The target is a DUF6841 domain-containing protein from Actinomycetes.

Target sequence: MAVDSASVSRWFDDYVEVFAAAVRGERPVSELLDCYAVPLTLTTDEGAVSLSTRDQLAAVIGGQVDGLRAQRYHHTTLSTAEVTVLNGSSALYRGSFVRHDVDGAELGRVAVTYLLVDGPGSARIAVLASHGN

Starting minibinder sequence: SEEEEEELKEELEKKVERILKIGFPENSEGREALRKEILKRIKEESVEEALRFARVVFSLFAQQSEEFRKEVEKILKR

The two are predicted to dock like this:
Amino acid sequence: MAVDSASVSRWFDDYVEVFAAAVRGERPVSELLDCYAVPLTLTTDEGAVSLSTRDQLAAVIGGQVDGLRAQRYHHTTLSTAEVTVLNGSSALYRGSFVRHDVDGAELGRVAVTYLLVDGPGSARIAVLASHGN
Amino acid sequence: SEEEEEELKEELEKKVERILKIGFPENSEGREALRKEILKRIKEESVEEALRFARVVFSLFAQQSEEFRKEVEKILKR
Repeated sequence: MAVDSASVSRWFDDYVEVFAAAVRGERPVSELLDCYAVPLTLTTDEGAVSLSTRDQLAAVIGGQVDGLRAQRYHHTTLSTAEVTVLNGSSALYRGSFVRHDVDGAELGRVAVTYLLVDGPGSARIAVLASHGN
Repeated sequence: SEEEEEELKEELEKKVERILKIGFPENSEGREALRKEILKRIKEESVEEALRFARVVFSLFAQQSEEFRKEVEKILKR
């Protein structure tokens, strides 16, 4: 994939839909897992951890999927997005998201910055940084 | 000490079980896989590293809903 703002934006639009469809059971979770690199670095105010195998990735991402299903998740809306192309193989995507349940009620809000890295076959998220607005 | 470490491990295991029970359906594949991964880190690393892992992972999940976030913060607060 060419790493430019338009392509990165499209990649994340698709990612948001794959995520929502996986949580709703309309797509296999394995398709969502393919959006992430191994290793994947997760960072929050609590610290940083690395998911160094696909099994570790599946445990964490699959757990998130199951947790959202328990909350009756339906979809995510994107309120803002910024793309910063770093070089020919990587970009930062900063998004502000609102998650909704099947009744349209707001489940929560999250700001995340992703490092998207191009590689063999496809681009993947290598770092996921959860933060405040 | 080894005894203090074991007590801390047991305490962390109980906290993790409470969070999983609140936020995840019984018998979900994701809940079971997540439990196994956390227990593996408790066993193979240290209580401190396993706690840090749990705090990072559950804080990501807590951003999914305000209600869950409050419960995670309450349980993992130290």

All structures and outcomes described here come from computational prediction, not from measurement.

The first mutant, L34Y/V56L, is predicted to bind far worse than the starting binder, which remains the working design. In binder helix 2, Y34 keeps the leucine's contact with target V60, hydrogen-bonds to that residue's backbone and reaches target G63. In helix 3, L56 stays on target G47 and V49 but trades E46 for L42 and A48. Elsewhere, binder P25 leaves target A70, and binder S59 loses its hydrogen bond to target T44. The added bulk may shift the binder, although neither change is tested alone.

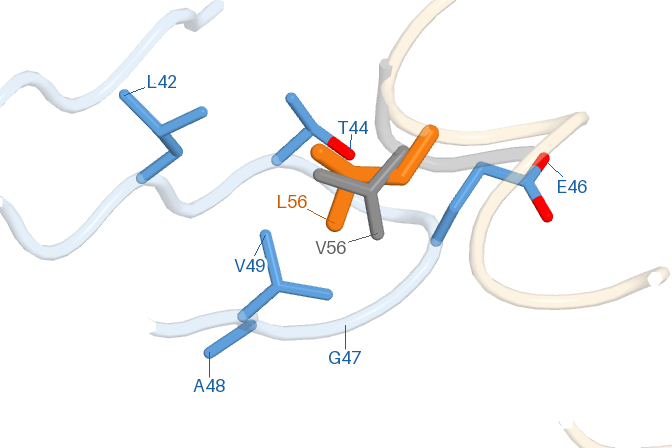
V56L beside target L42, T44 and E46 to V49, with the old side chain gray, the new one orange and target residues blue. Dashes in these pictures mark polar contacts in a single prediction; only those that persist from model to model count as bonds in the text.

Here S28H/E37P is examined, and predicted binding is greatly diminished. Binder S28, in a loop, touches and hydrogen-bonds to target D66, whereas H28 finds no stable partner. Nearby, binder F24 and P25 lose contacts with target D66, G67 and A70. P37 only grazes target Q56, against which the glutamate rests, and proline may also distort helix 2 because it cannot donate a backbone hydrogen bond.

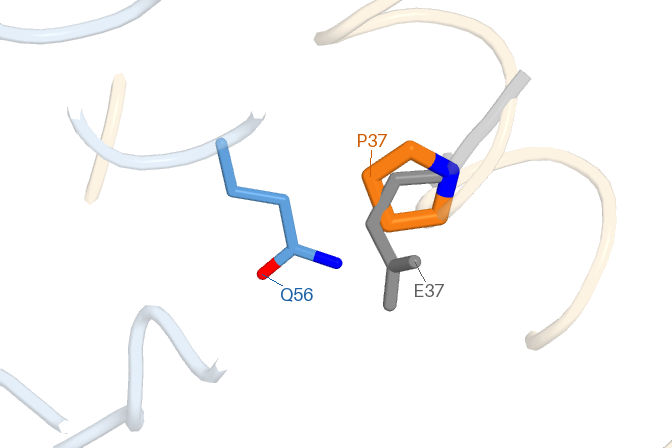
E37P near target Q56, with the old binder superimposed on the new pose.

S28K/E66V gives a much weaker predicted binder. Lysine might seem a natural partner for the acidic target D66, but K28 makes no lasting contact, and the backbone hydrogen bond from binder G30 to that aspartate disappears. A new bond to it from binder N27 evidently does not compensate. Binder position 66, in helix 4, skims target L107 as either residue, so the loop change is the likelier cause.

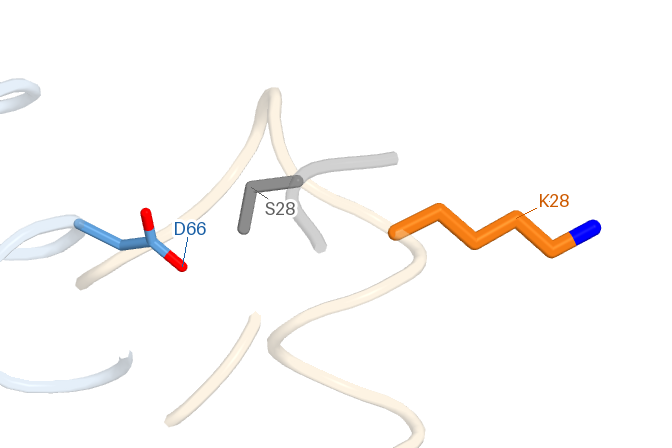
S28K and target D66.

With Q63F/Q64M, modelled binding stays about level with the working design, and the changes are not kept. Binder F63, at the end of helix 3, still lies against target V110 but cannot make the glutamine's hydrogen bond to target S130. In the following loop, M64 retains target L68 and adds G67. Either the extra nonpolar contact offsets the lost bond, or neither matters much.

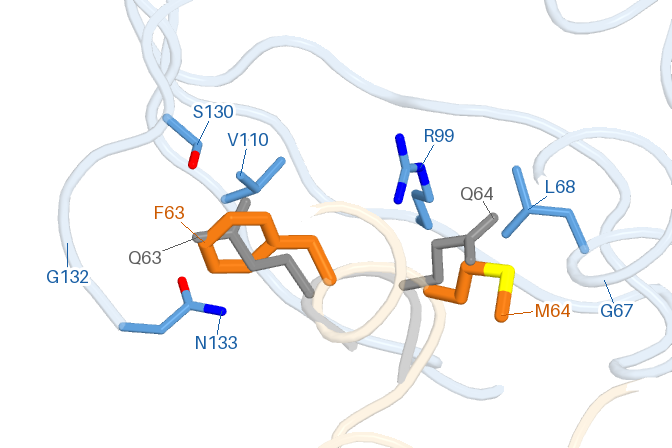
Q63F/Q64M among target residues including G67, L68, R99, V110 and S130.

In F53I/S65Q versus the working design, the predicted advantage goes to the working design by a wide margin. Binder F53, in helix 3, spans V49 and L51 on a target strand, while the smaller I53 reaches only V49. Binder Q65 and E37 gain hydrogen bonds to target Q71 and Q56, respectively, but binder F24 loses target D66 and binder F61 loses target G63. Reduced coverage of the hydrophobic strand plausibly outweighs the polar gains.

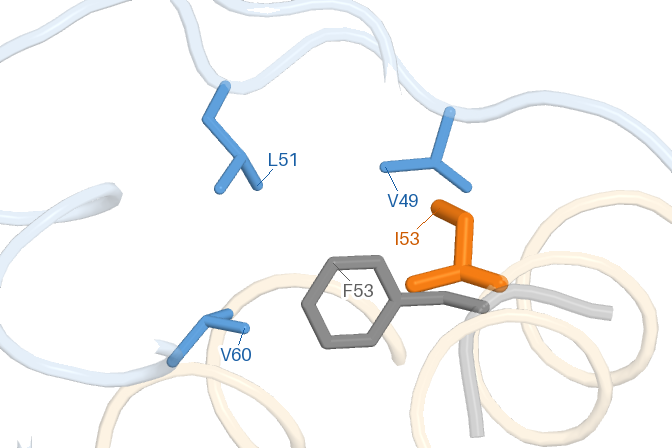
F53I with target V49, L51 and V60.

For A33E/S65N, the computed verdict is that binding is destabilized. Binder E33, in helix 2, sits against target A59 as the alanine does, and loop residue N65 makes fuller contact with target Q71 than the serine. Binder F24, however, loses its contact with target D66. These small differences do not clearly explain the decline, though placing a charge against a nonpolar side chain could contribute.

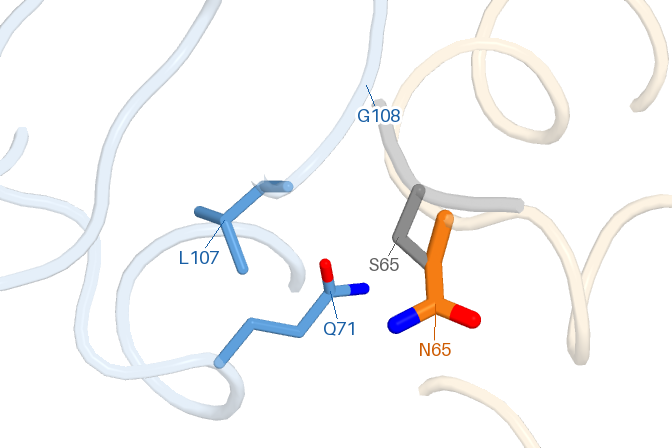
S65N near target Q71, L107 and G108.

Mutant F24H/R52F, compared with the working design, is predicted to be worse. Binder F24 lies along a target helix at G63, D66 and G67, where the glycines leave room for a flat ring. The smaller, more polar H24 does not hold this surface. In helix 3, F52 replaces the arginine's hydrogen bond to the target A48 backbone with packing against G47 and V49. Either loss could account for the result.

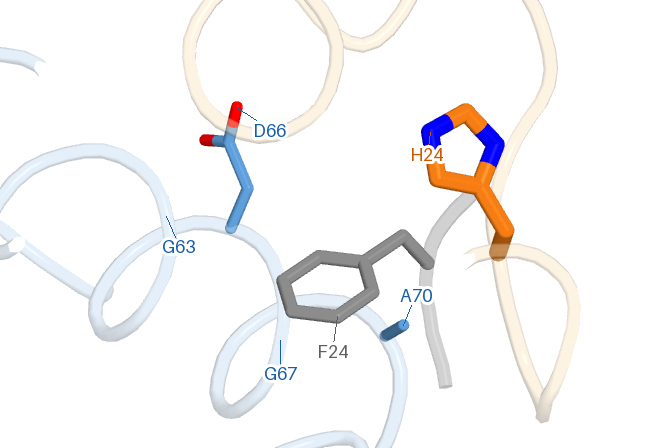
F24H with target G63, D66, G67 and A70.

Next P25Y/R41E is examined. Expected binding is essentially unaffected, and the working design stands. Binder Y25 meets target A70 just as the proline does, so the larger ring finds no new partner. In helix 2, E41 gives up the arginine's hydrogen bond to the backbone of target S50. That bond appears dispensable here, unless the tyrosine masks its loss.

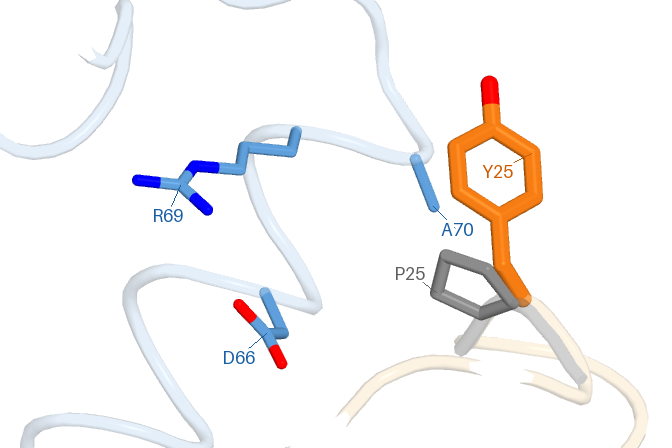
P25Y beside target D66, R69 and A70.

S28T/F53W brings no appreciable change in predicted binding and is not carried forward. Binder T28 stays against target D66, although without the serine's hydrogen bond. Binder W53 covers target V49 and L51 and extends to V60. Alongside the earlier mutants, this suggests that position 28 accepts a small side chain and position 53 a large aromatic one, though a gain at one could hide a loss at the other.

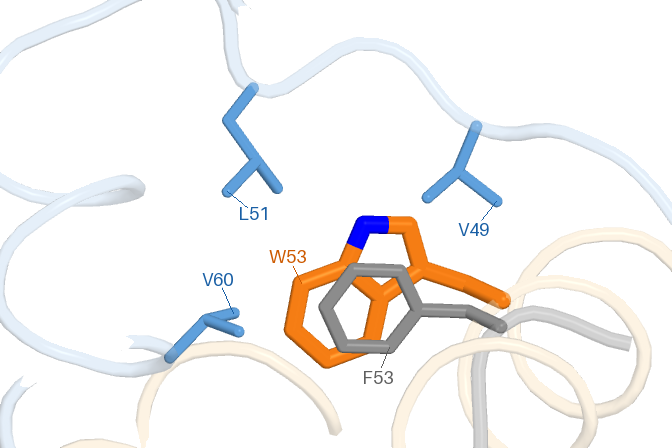
F53W with target V49, L51 and V60.

With K40R/S59G, predicted binding improves, and this mutant becomes the working design. In binder helix 2, R40 just brushes target Q56, whereas the lysine has no persistent contact. In helix 3, G59 gives up the serine's hydrogen bond to target T44. The contacts do not explain the gain. Removing the side chain might let helix 3 settle more closely against the target strands, but the effects of the two changes cannot be separated.

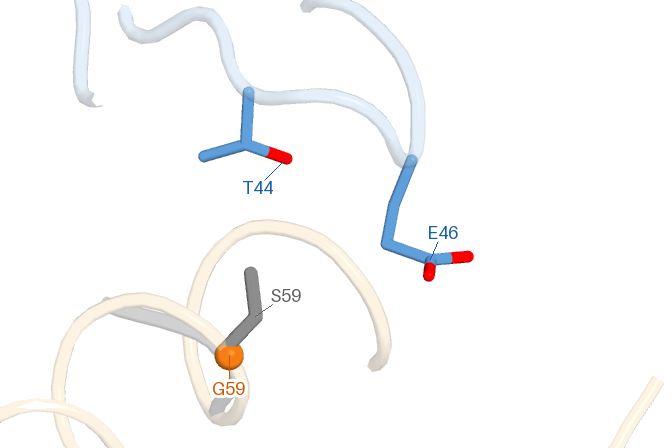
S59G near target T44 and E46.

Setting G23H/F61N against the new working design leaves the mutant at a large predicted disadvantage. It cannot be placed reliably on the target, so only the old contacts are informative. Binder F61, in helix 3, rests on target V60, G63 and Q64, and a short, polar asparagine is probably a poor substitute. Binder G23, in helix 1, lies at the edge of contact with target G67 and A70, where a histidine may not fit.

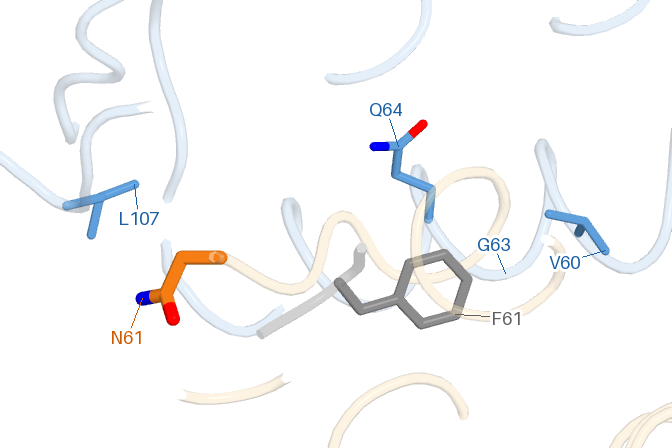
F61N superimposed on the earlier design's pose, with target V60, G63, Q64 and L107.

The verdict on R41N/V56E is that it strongly destabilizes modelled binding. Binder V56 occupies a largely nonpolar site formed by target L42, G47 and V49, with the acidic E46 alongside. E56 hydrogen-bonds to target T44 and the G47 backbone but leaves L42, and partly burying a carboxylate near another is likely to be costly. Binder N41 loses the bond to the target S50 backbone. Since that loss is tolerated in P25Y/R41E, suspicion falls mainly on V56E.

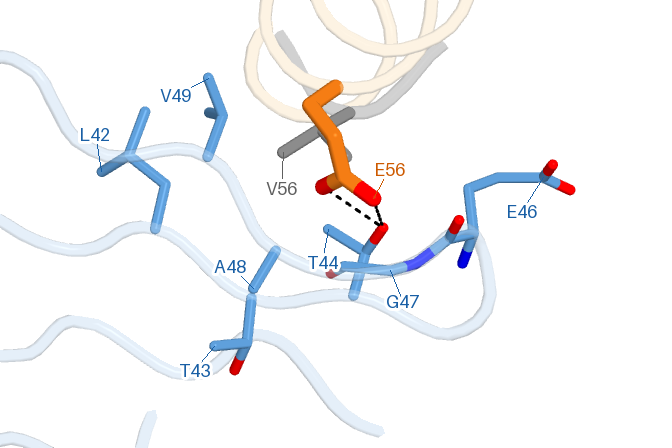
V56E against target L42 to T44 and E46 to V49.

Mutant S28R/E66F is computed to be far worse than the working design. Like histidine and lysine before it, binder R28 fails to engage target D66. Binder P25 also comes away from target A70, and binder F61 from target V60. A new backbone-to-backbone hydrogen bond between binder F66 and target L107 does not rescue the mutant. The recurring pattern suggests that the loop cannot accommodate a large residue at position 28, even one of complementary charge.

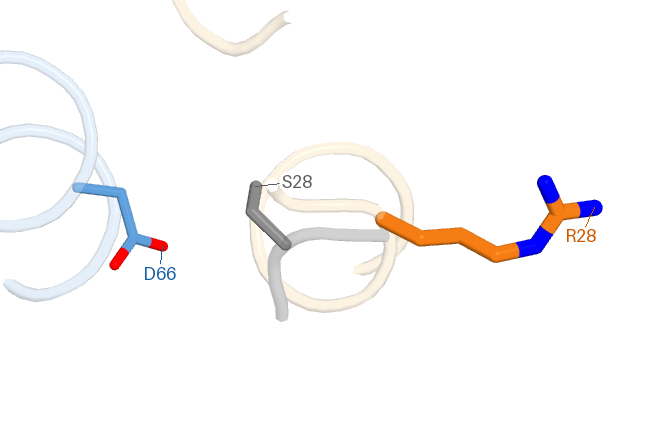
S28R and target D66.

Here F61I/Q64S is examined. Predicted binding is enhanced, and both changes join the working design. Binder I61 loses target V60 but keeps a hydrophobic side chain against target G63 and Q64. At binder position 64, the glutamine's packing against target Q64, L68 and R99 gives way to a serine that hydrogen-bonds to R99 and touches G108. Binder P25 and F53 gain contacts with target D66 and L51, respectively, while binder S65 loses a hydrogen bond to target Q71. The smaller side chains may allow better seating overall.

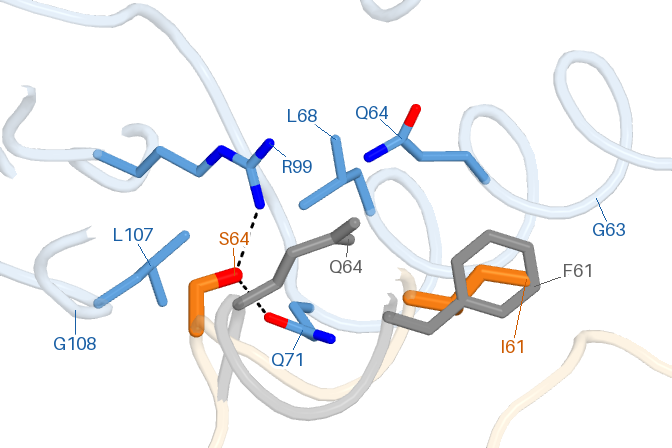
F61I/Q64S among target residues including G63, Q64, L68, R99 and G108.

R41E/F53P yields a far poorer binder in the prediction. Binder F53 now covers target V49, L51 and V60, of which P53 retains only V49, and binder V56 slips off target L42. Proline both removes the aromatic surface and is liable to disturb helix 3. Binder E41 again loses the bond to the target S50 backbone, but its earlier tolerance points to F53P as the probable main cause.

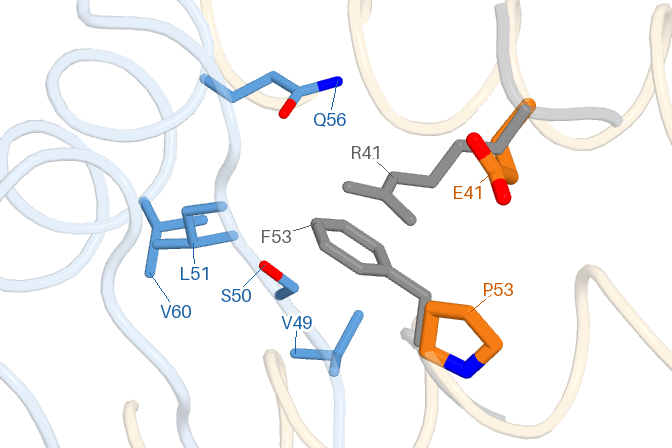
R41E/F53P with target V49, S50, L51, Q56 and V60.

With R31K/R55K, expected binding persists almost unchanged, and the working design is retained. Binder R31, in helix 2, makes a backbone hydrogen bond to target D66, whereas K31 is only marginally in contact. In helix 3, K55 lies against target E46 as the arginine does. Both changes preserve a long, positively charged side chain, which may be why they matter little.

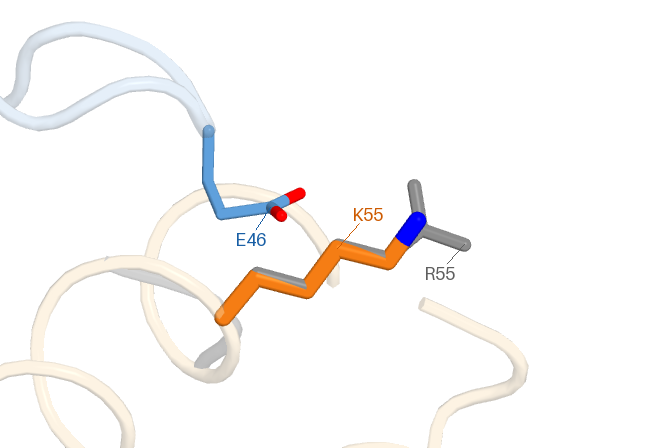
R55K beside target E46.

In E45L/S46P versus the working design, the predicted advantage goes to the mutant, which is adopted. Both positions lie in the binder loop between helices 2 and 3, and neither makes sustained contact with the target before or after. Elsewhere, binder R41 gains a hydrogen bond to target Q56, binder R52 meets target G47, and the binder I61 backbone bonds to target Q71. Binder F53 and I61 lose target V60 and G63, respectively. The benefit is presumably indirect, perhaps through a stiffer loop that adjusts how the helices sit.

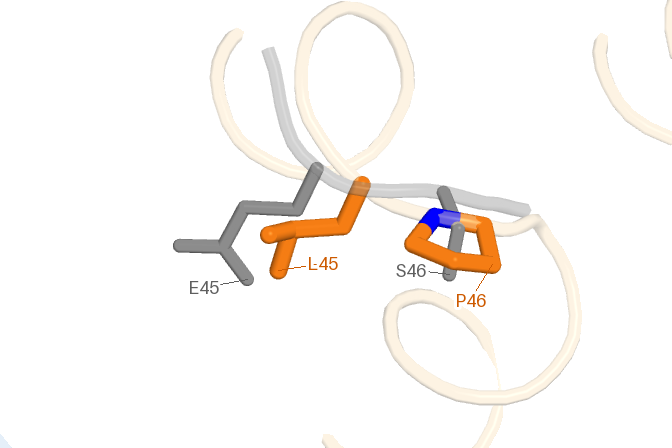
E45L/S46P, with no target residue close enough to be drawn.

The best design overall is K40R/E45L/S46P/S59G/F61I/Q64S, which is predicted to bind far better than the starting binder.

Final sequence: SEEEEEELKEELEKKVERILKIGFPENSEGREALRKEILRRIKELPVEEALRFARVVFGLIAQSSEEFRKEVEKILKR

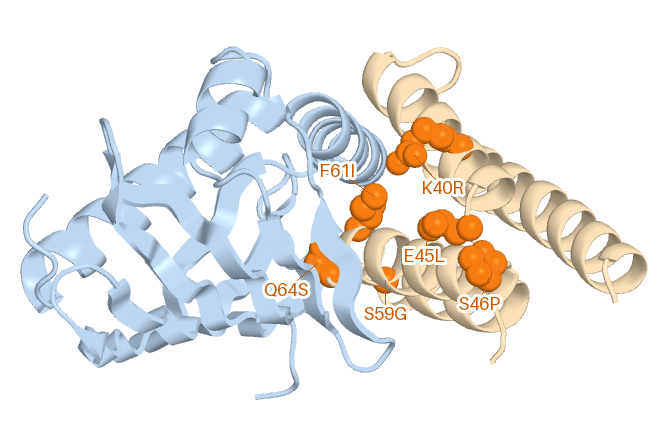
The final complex, with the target pale blue, the binder pale orange and side chains that differ from the start shown as orange spheres.

The predictions favor a binder whose helix 3 presents a hydrophobic face to this target, although the paired changes make each positional preference an inference. That face has an aromatic residue at position 53 over target V49 and L51, a compact valine at 56 by target L42 and V49, and a nonpolar residue at 61 against target Q64. Binder V57 and L60, which are never varied, complete it. On the target helix, the favored arrangement lays binder F24 across G63 and G67 and surrounds target D66 with a small serine or threonine at binder position 28 and the backbone of binder residues 30 and 31.

The predictions also favor glycine at binder position 59 together with R40, a serine at 64 that bonds to target R99 together with binder I61, and L45 with P46 in the connecting loop. Binder positions 25, 41, 55 and 63 appear more permissive. Disfavored designs carry large residues at 28, polar replacements at 24 or 61, leucine or glutamate at 56, a nonaromatic residue at 53, or proline within an interface helix. Added hydrogen bonds do not rescue predicted binding when the hydrophobic face or the loop around target D66 is disturbed.